Q: What surface does this 65-residue minibinder cover on its target, the type IV toxin-antitoxin system AbiEi family antitoxin domain-containing protein from Eggerthellaceae?

The target sequence: MTYYDDIFEVASDNFGLITTAQARELGIAKEELSKLQARGKLKRIGHGVYRIKHHVPSALDVYADAVALVGPEAYVFGHSVLTMLNLASVNPDTIAIGTPKRVRKSLPAHIEAVQRPSGDATTIYEGIPSMTVADAVLFCRGRIMPDRLGEALHDAAEQGLVTNRDFNEIAKELA

The starting binder: MSEAEEDRRLRRVYLMRALERAVRRGGGAGALARVSPRFVEEILAENADHPAFISRVRSLLRRLQ

This is the structural model for those sequences.
């Protein structure tokens, strides 16, 4: 009699996550999420964000969590794009998340929300909203050593994460 | 059946579903990022008494690289 199978279907393609907004789209009241959490079928990640108990962990979970916790217009930002995609050997203390909205809520200490202009180009990597790799490489100029950025750019091109045109333009700017 | 045995069974079911989804999405290094290799080995170790499950998981992992 639970909504768990419906939640599992949605969450399994979303890093195990279900939000109160997504549940509402399924006709599931937020109180039902609280009941499932109380019965140990969901884990509360933060306000309005839950994960199914039997979620199979991935290296991308922390990024999916950070985006969900910041809000519906949030995306992975700056050097965190490169770290998320294993393009730079960076071990950041925090996950940088961009959003066009002012963030007033308390976030876990490892999440750094940055207000960004509306209309910044974003994309989806492995189901996670993100700054484009091209923009992330350019953003990291002066923040990451040039030879490391060059390696990141080259690896991104080999993976099809940047176009040849973008590769050439960015390579000139890194020189 | 104990709560622990049911939990182990559900972990097998959900791991299999996650790996099958990863294979459908095209495999490769990005697909393995969506499934923790450390977690997979923990589940295999906990279920050494299920050789068909172990064989299927390893077959799917080979398809993911």
């Amino acid at each position: 009699m639970t909504y768990y199978d419906d939640i599992f279907e949605v969450a399994s393609d979303n890093f195990g996550l279900i939000t109160t907004a997504q549940a509402r789209e399924l006709g599931i009241a937020k109180e039902e999420l609280s009941k499932l959490q109380a019965r140990g079928k969901l884990k509360r990640i933060g306000h309005g964000v839950y994960r199914i108990k039997h979620h199979v962990p991935s290296a991308l979970d922390v990024y999916a969590d950070a985006v969900a916790l910041v809000g519906p217009e949030a995306y992975v930002f700056g050097h965190s794009v490169l770290t998320m995609l294993n393009l730079a050997s960076v071990n950041p203390d925090t996950i940088a998340i961009g959003t066009p909205k002012r963030v007033r809520k308390s976030l876990p200490a490892h999440i750094e929300a940055v207000q960004r202009p509306s209309g910044d180009a974003t994309t989806i990597y492995e189901g996670i909203p993100s700054m484009t790799v091209a923009d992330a490489v350019l953003f990291c100029r002066g923040r990451i050593m040039p030879d490391r950025l060059g390696e990141a750019l080259h690896d991104a091109a080999e993976q099809g994460l940047v176009t040849n045109r973008d590769f050439n333009e960015i390579a000139k700017e890194l020189a | 059946m104990s709560e622990a045995e049911e939990d182990r069974r559900l972990r097998r079911v959900y791991l299999m579903r996650a790996l099958e989804r990863a294979v459908r999405r095209g495999g490769g290094a990005g697909a393995l990022a969506r499934v923790s290799p450390r977690f997979v080995e923990e589940i295999l170790a906990e279920n050494a008494d299920h050789p068909a499950f172990i064989s299927r998981v390893r077959s799917l992992l080979r398809r993911l690289q």

A: It covers a target helix bearing F8 and the acidic E9 and D13, a loop running from K53 to A59, and the loop residues F15 and E126. The binder's first helix lies against the target helix and reaches K53, H54 and V56. Its connecting loop makes backbone hydrogen bonds with target P57 and A59, and its second helix touches V56 and P57. All structures and outcomes here are predictions, with no experiment behind them.

Q: Each round mutates the best design so far, the parent sequence. What does G30H do in the binder's loop?

A: Predicted affinity is about the same, so the parent sequence stays. Glycine only grazes target E126, while histidine rests against both L85 and E126. That extra contact brings no clear benefit here.

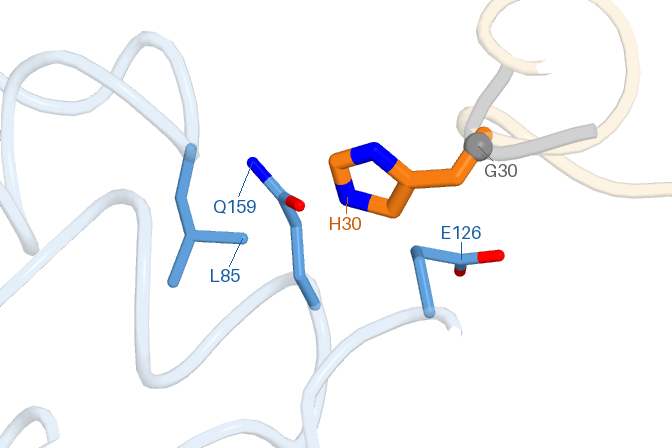
G30H is shown near target L85, E126 and Q159, with the old side chain gray, the new one orange and target residues blue. Dashes in these pictures mark polar contacts in a single prediction; only those that persist from model to model count as bonds in the text.

Q: What about L10T/Y14N/R34L?

A: Predicted affinity is lower, and the mutations are dropped. In the parent's first helix, L10 touches target H54 and Y14 touches F8 and H54. In its loop, R34 lies against target F15 and forms a salt bridge with E126. The mutant cannot be placed reliably on the target. Trading two large helix side chains for small polar ones may cost hydrophobic contact, but no single mutation can be blamed.

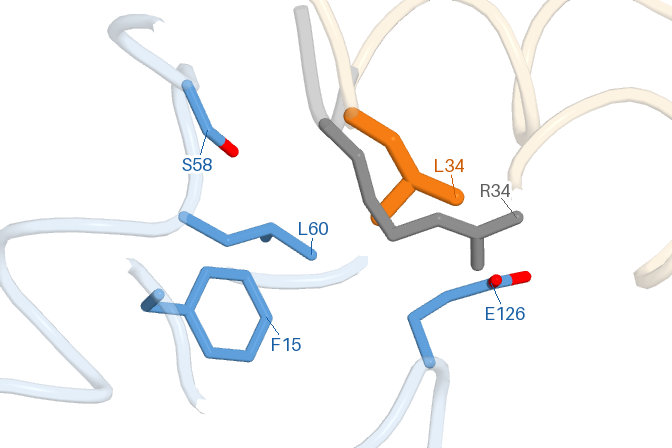
R34L is shown with target F15, S58, L60 and E126.

Q: And R34V alone?

A: Predicted affinity is far higher, and this becomes the parent sequence. Valine gives up arginine's contact with target F15 and its salt bridge to E126, and only brushes S58, L60 and E126. The first helix also changes its contacts: binder L10 and V13 gain target F8, and Y14 gains S12, while binder R17 leaves F8, and L15 and A18 leave V56. Valine's own contacts hardly explain the gain, so it may act by letting the helix settle differently.

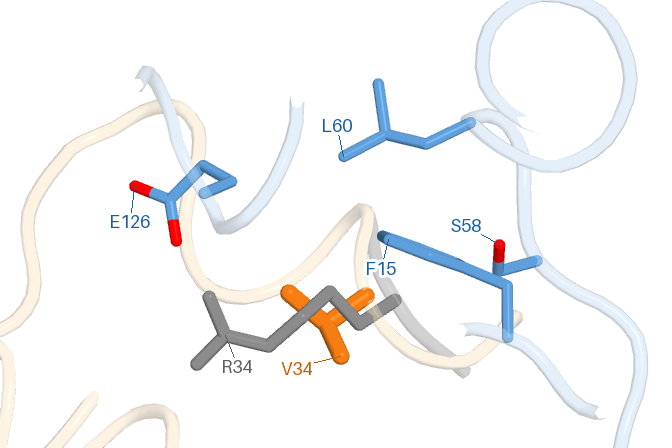
R34V is shown beside target F15, S58, L60 and E126.

Q: How does D7M/L10F/R21K fare in the first helix?

A: It gives far lower predicted affinity and is discarded. Binder D7 has a salt bridge to target K53 and a hydrogen bond to H54, while L10 sits against F8 and H54. Binder R21 pairs with target D13 and bonds to the S12 backbone. No dependable arrangement emerges for the mutant. Methionine removes a charge, phenylalanine adds bulk and lysine offers fewer hydrogen bonds, any of which could contribute.

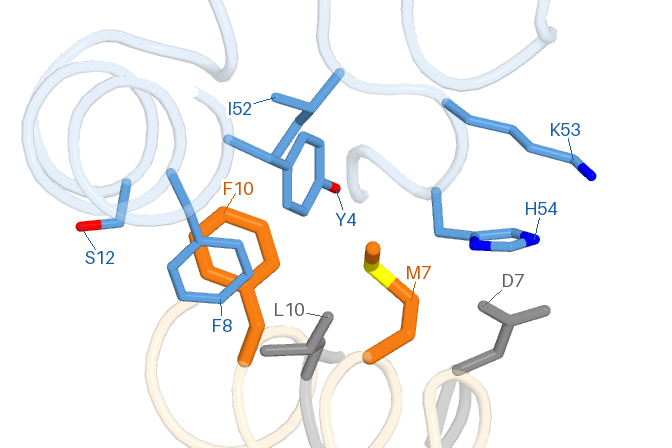
L10F and D7M are shown among target residues including F8, K53 and H54.

Q: What happens with R25Y?

A: There is little change in predicted affinity, and R25 stays. In the current parent, this first-helix arginine lies against target E126 and hydrogen-bonds to its backbone. Tyrosine instead contacts target I124 and G127, apparently an even trade.

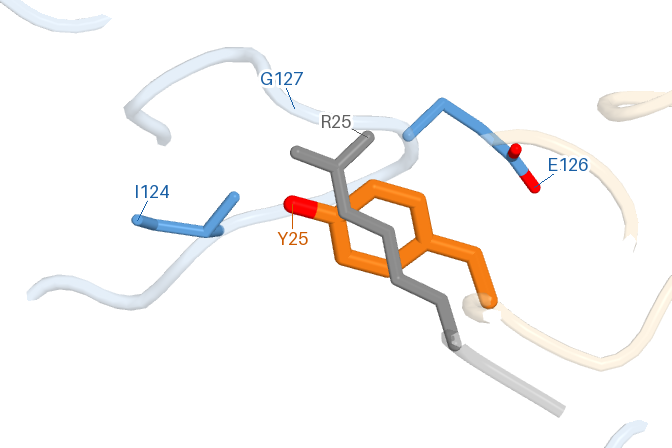
R25Y is shown with target I124, E126 and G127.

Q: And S36A, in the loop?

A: Predicted affinity holds roughly steady, so the parent keeps serine. Alanine loses the side-chain hydrogen bond to the backbone of target P57, but the bond between the two backbones remains. The hydroxyl therefore seems dispensable.

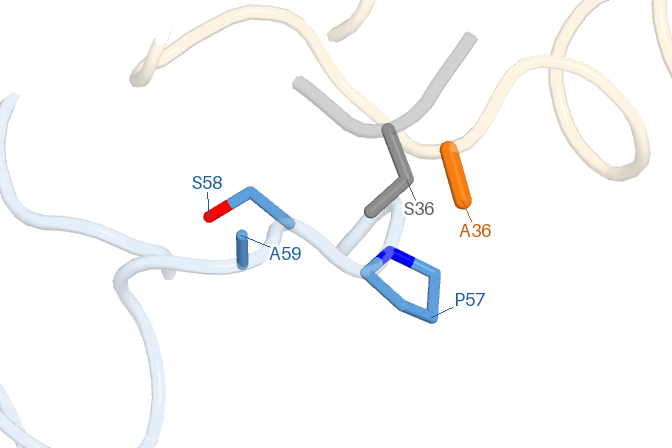
S36A is shown next to target P57, S58 and A59.

Q: What does R25K do?

A: Predicted affinity is far lower, and arginine is retained. Where arginine touches target E126 and bonds to its backbone, lysine's contacts are unknown because the modelled complex is too uncertain. Positive charge alone appears insufficient. Since tyrosine is tolerated, a broad, flat side-chain end may matter more, though that is an inference.

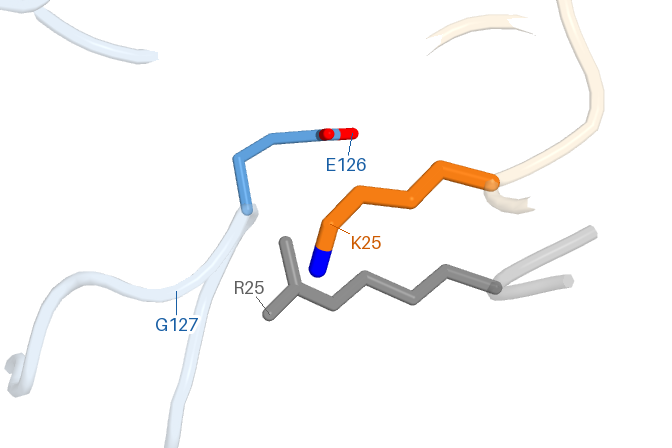
R25K is shown near target E126 and G127.

Q: How about Y14Q?

A: This mutation leaves predicted affinity far lower and is not kept. Binder Y14 nestles among target F8, S12, I52, H54, H55 and V56 and hydrogen-bonds to the G16 backbone. Glutamine keeps F8 and H54 and bonds to S12, but loses the rest. Elsewhere, binder A33 loses its backbone bond to target A59 and R21 its packing against D13, while binder L15 and L32 gain target V56 and L85, respectively. The site seems to suit a ring that fills it and presents a hydroxyl to the backbone.

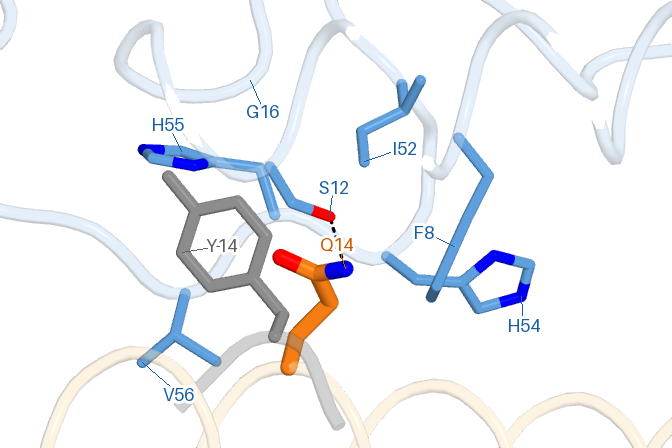
Y14Q is shown among target F8, S12, G16, I52, H54, H55 and V56.

Q: What comes of V13E/G30H/F39H?

A: Predicted affinity is higher, and all three enter the parent sequence. Binder E13 touches target F8 as valine does, and H39 in the second helix keeps phenylalanine's contact with P57. Binder H30 replaces a faint contact with target E126 by resting on L85 and hydrogen-bonding to its backbone and to Q159. Binder R17 also gains a bond to the target E9 backbone and a salt bridge to D13. These polar links plausibly help, but G30H alone makes no clear difference in the starting binder, so the credit belongs to the combination.

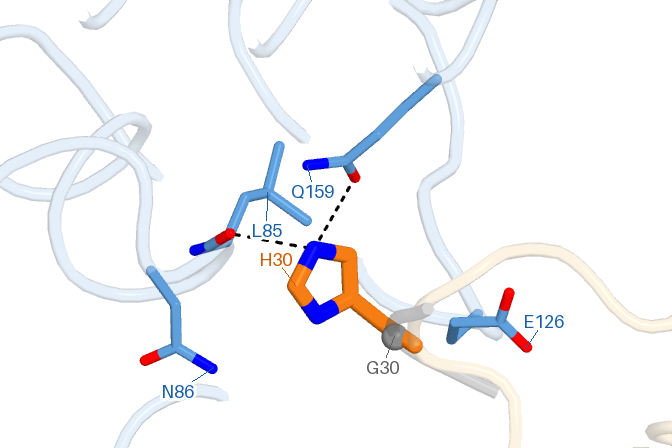
G30H is shown with target L85, N86, E126 and Q159.

Q: What about A33D in the loop?

A: It yields higher predicted affinity and is carried forward. Both alanine and aspartate make a backbone hydrogen bond with target A59 and lean on L60. Binder R11 gains contact with target H54, but the local contacts do not explain the improvement.

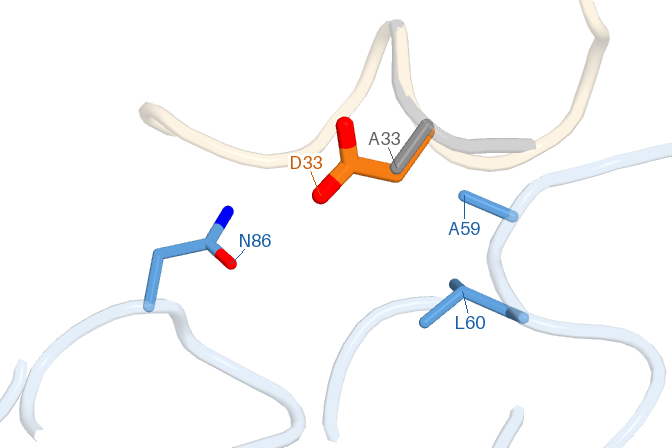
A33D is shown beside target A59, L60 and N86.

Q: And nearby, A31L?

A: Predicted affinity is lower, so alanine stays. It just skims target E126, and leucine finds no lasting partner. Binder H30 gains packing against target Q159, but A29 loses Q159, R11 loses H54, and R17 loses its hydrogen bond to S12. The added bulk may disturb how the loop sits.

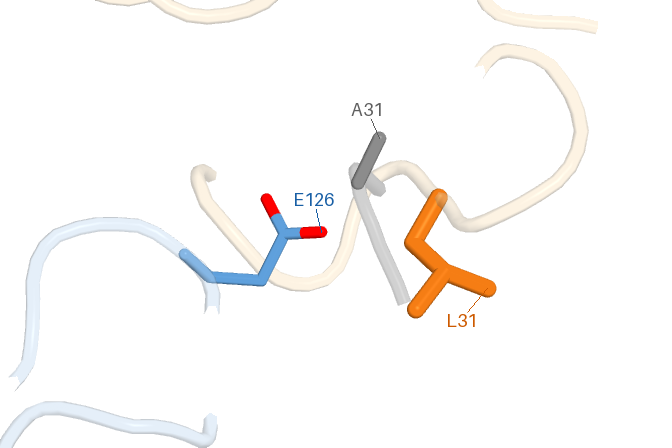
A31L is shown near target E126.

Q: What does the round with L15Y/R17E/A29I give?

A: Far lower predicted affinity, which leaves the parent unchanged. Binder L15 only grazes target V56, and A29 touches Q159. Binder R17 forms salt bridges with target E9 and D13 and hydrogen bonds with S12 and the E9 backbone. The mutant has no trustworthy placement. A glutamate facing those acids would probably be repelled, although the two bulkier substitutions may also matter.

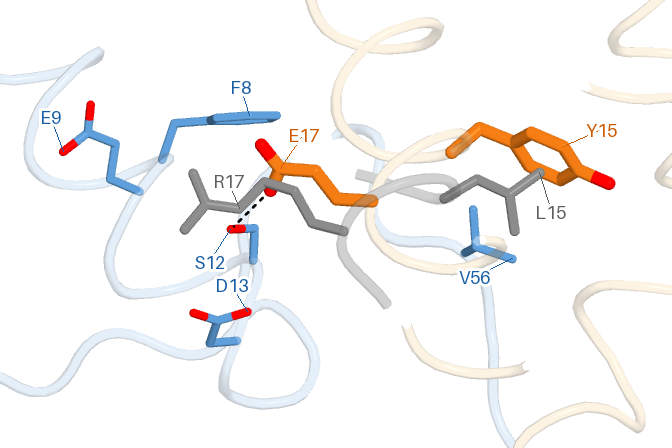
R17E and L15Y are shown with target F8, E9, S12, D13 and V56.

Q: How does the binder respond to E13D/R21P/V34N?

A: Its predicted affinity is far lower, and the set is rejected. Binder position 13 still touches target F8, and N34 keeps the F15 contact that valine makes in this parent. Proline has no stable contact in place of R21's salt bridge to target D13 and bond to the S12 backbone. Binder R17 also loses its salt bridge to target E9, and R25 its packing against E126. Proline tends to disrupt helices, making it a likely cause, but this round does not isolate it.

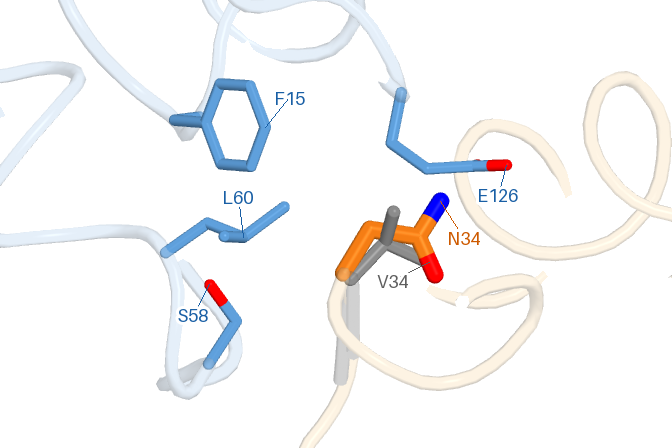
V34N is shown near target F15, S58, L60 and E126.

Q: And Y14S/R17H/V34A?

A: Predicted affinity comes out far lower, so none is kept. Of tyrosine's broad packing, binder S14 retains only target F8, alongside a bond to the H54 backbone. Binder H17 touches target S12 and bonds to D13 but lacks arginine's salt bridges. Binder A34 exchanges target F15 for a backbone bond to S58. Among other shifts, binder R21 loses its salt bridge to target D13, and H30 bonds to N86 instead of Q159. The result agrees with Y14Q, though all three mutations could contribute.

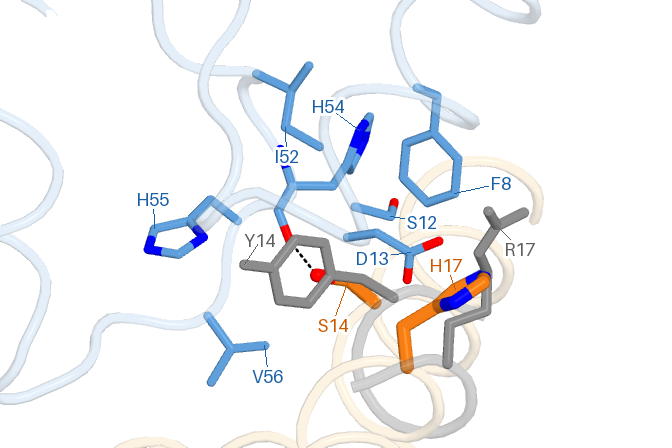
Y14S and R17H are shown among target residues including F8, S12, D13 and H54.

Q: What if V34R restores the starting arginine?

A: Predicted affinity is lower, and valine remains. Arginine makes a backbone bond with target A59 in place of valine's F15 contact, without recovering its original salt bridge to E126. Binder L32 gains target L85 and E126, and D33 gains F15. However, binder R17 loses its bond to target S12, H30 its bond to the L85 backbone, and A29 its contact with Q159. This again suggests that position 34 influences how the wider interface fits.

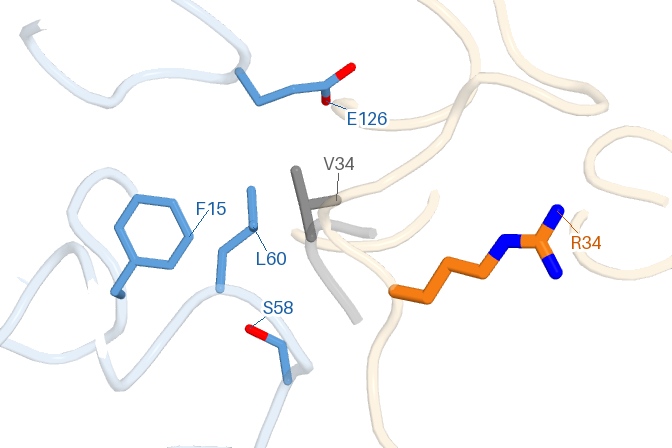
V34R is shown with target F15, S58, L60 and E126.

Q: What about H30G/D33N/H39E?

A: The combination has lower predicted affinity and is set aside. Glycine loses histidine's links to target L85 and Q159 and only brushes E126. Binder N33 retains the contacts with target A59 and L60, and E39 still touches P57. Binder V34 gains contact with target E126, while R25 loses its salt bridge there. Losing H30 is the most visible change, but the altered charges at 33 and 39 may matter too.

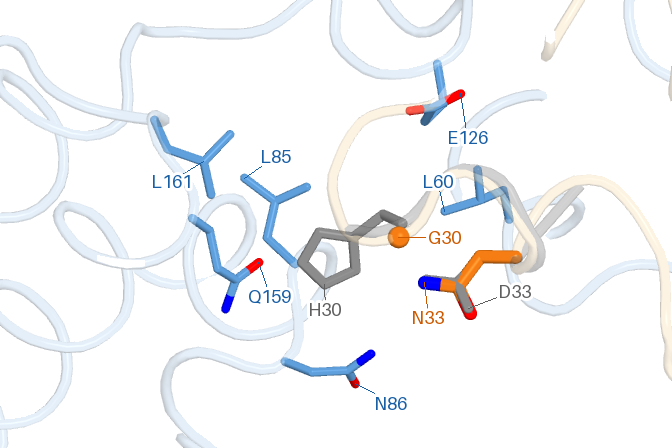
D33N and H30G are shown near target L60, L85, N86, E126, Q159 and L161.

Q: Which design is best overall?

A: The one carrying V13E/G30H/A33D/R34V/F39H. Its predicted affinity is far higher than the starting binder's, and its interface is modelled with confidence.

Its sequence: MSEAEEDRRLRREYLMRALERAVRRGGGAHALDVVSPRHVEEILAENADHPAFISRVRSLLRRLQ

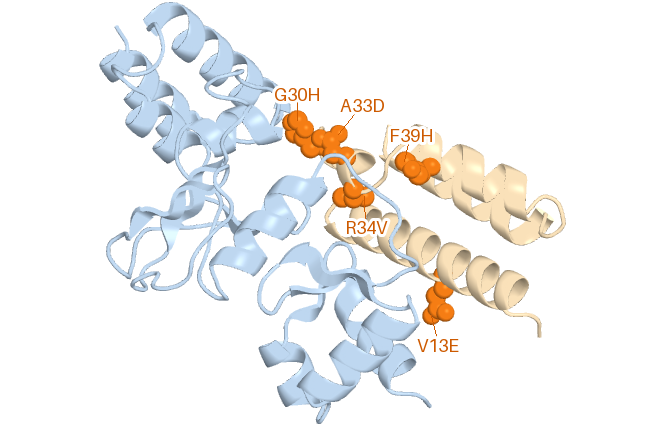
The final complex is shown with the target pale blue, the binder pale orange and the side chains that differ from the start as orange spheres.

Q: So what does this target want from a binder?

A: The predictions favor a first helix with tyrosine at 14, filling the site between target F8 and the I52 to V56 stretch. Around it, the best design has acidic D7 facing target K53, hydrophobic L10 against F8 and H54, and arginines at 17 and 21 facing the acidic patch of E9 and D13. Support for those four comes only from contacts and combined mutations. Binder position 25 accepts arginine or tyrosine.

In the binder's loop, the predictions favor valine over arginine at 34, aspartate over alanine at 33, and alanine over leucine at 31, with backbone bonds to target P57 and A59 intact. Histidine at 30, reaching target L85 and Q159, is favored in company with binder E13 and H39. The clearest things to avoid are losing the ring at 14 and putting lysine at 25. An acid at 17 and proline at 21 also look unfavorable, though less certainly.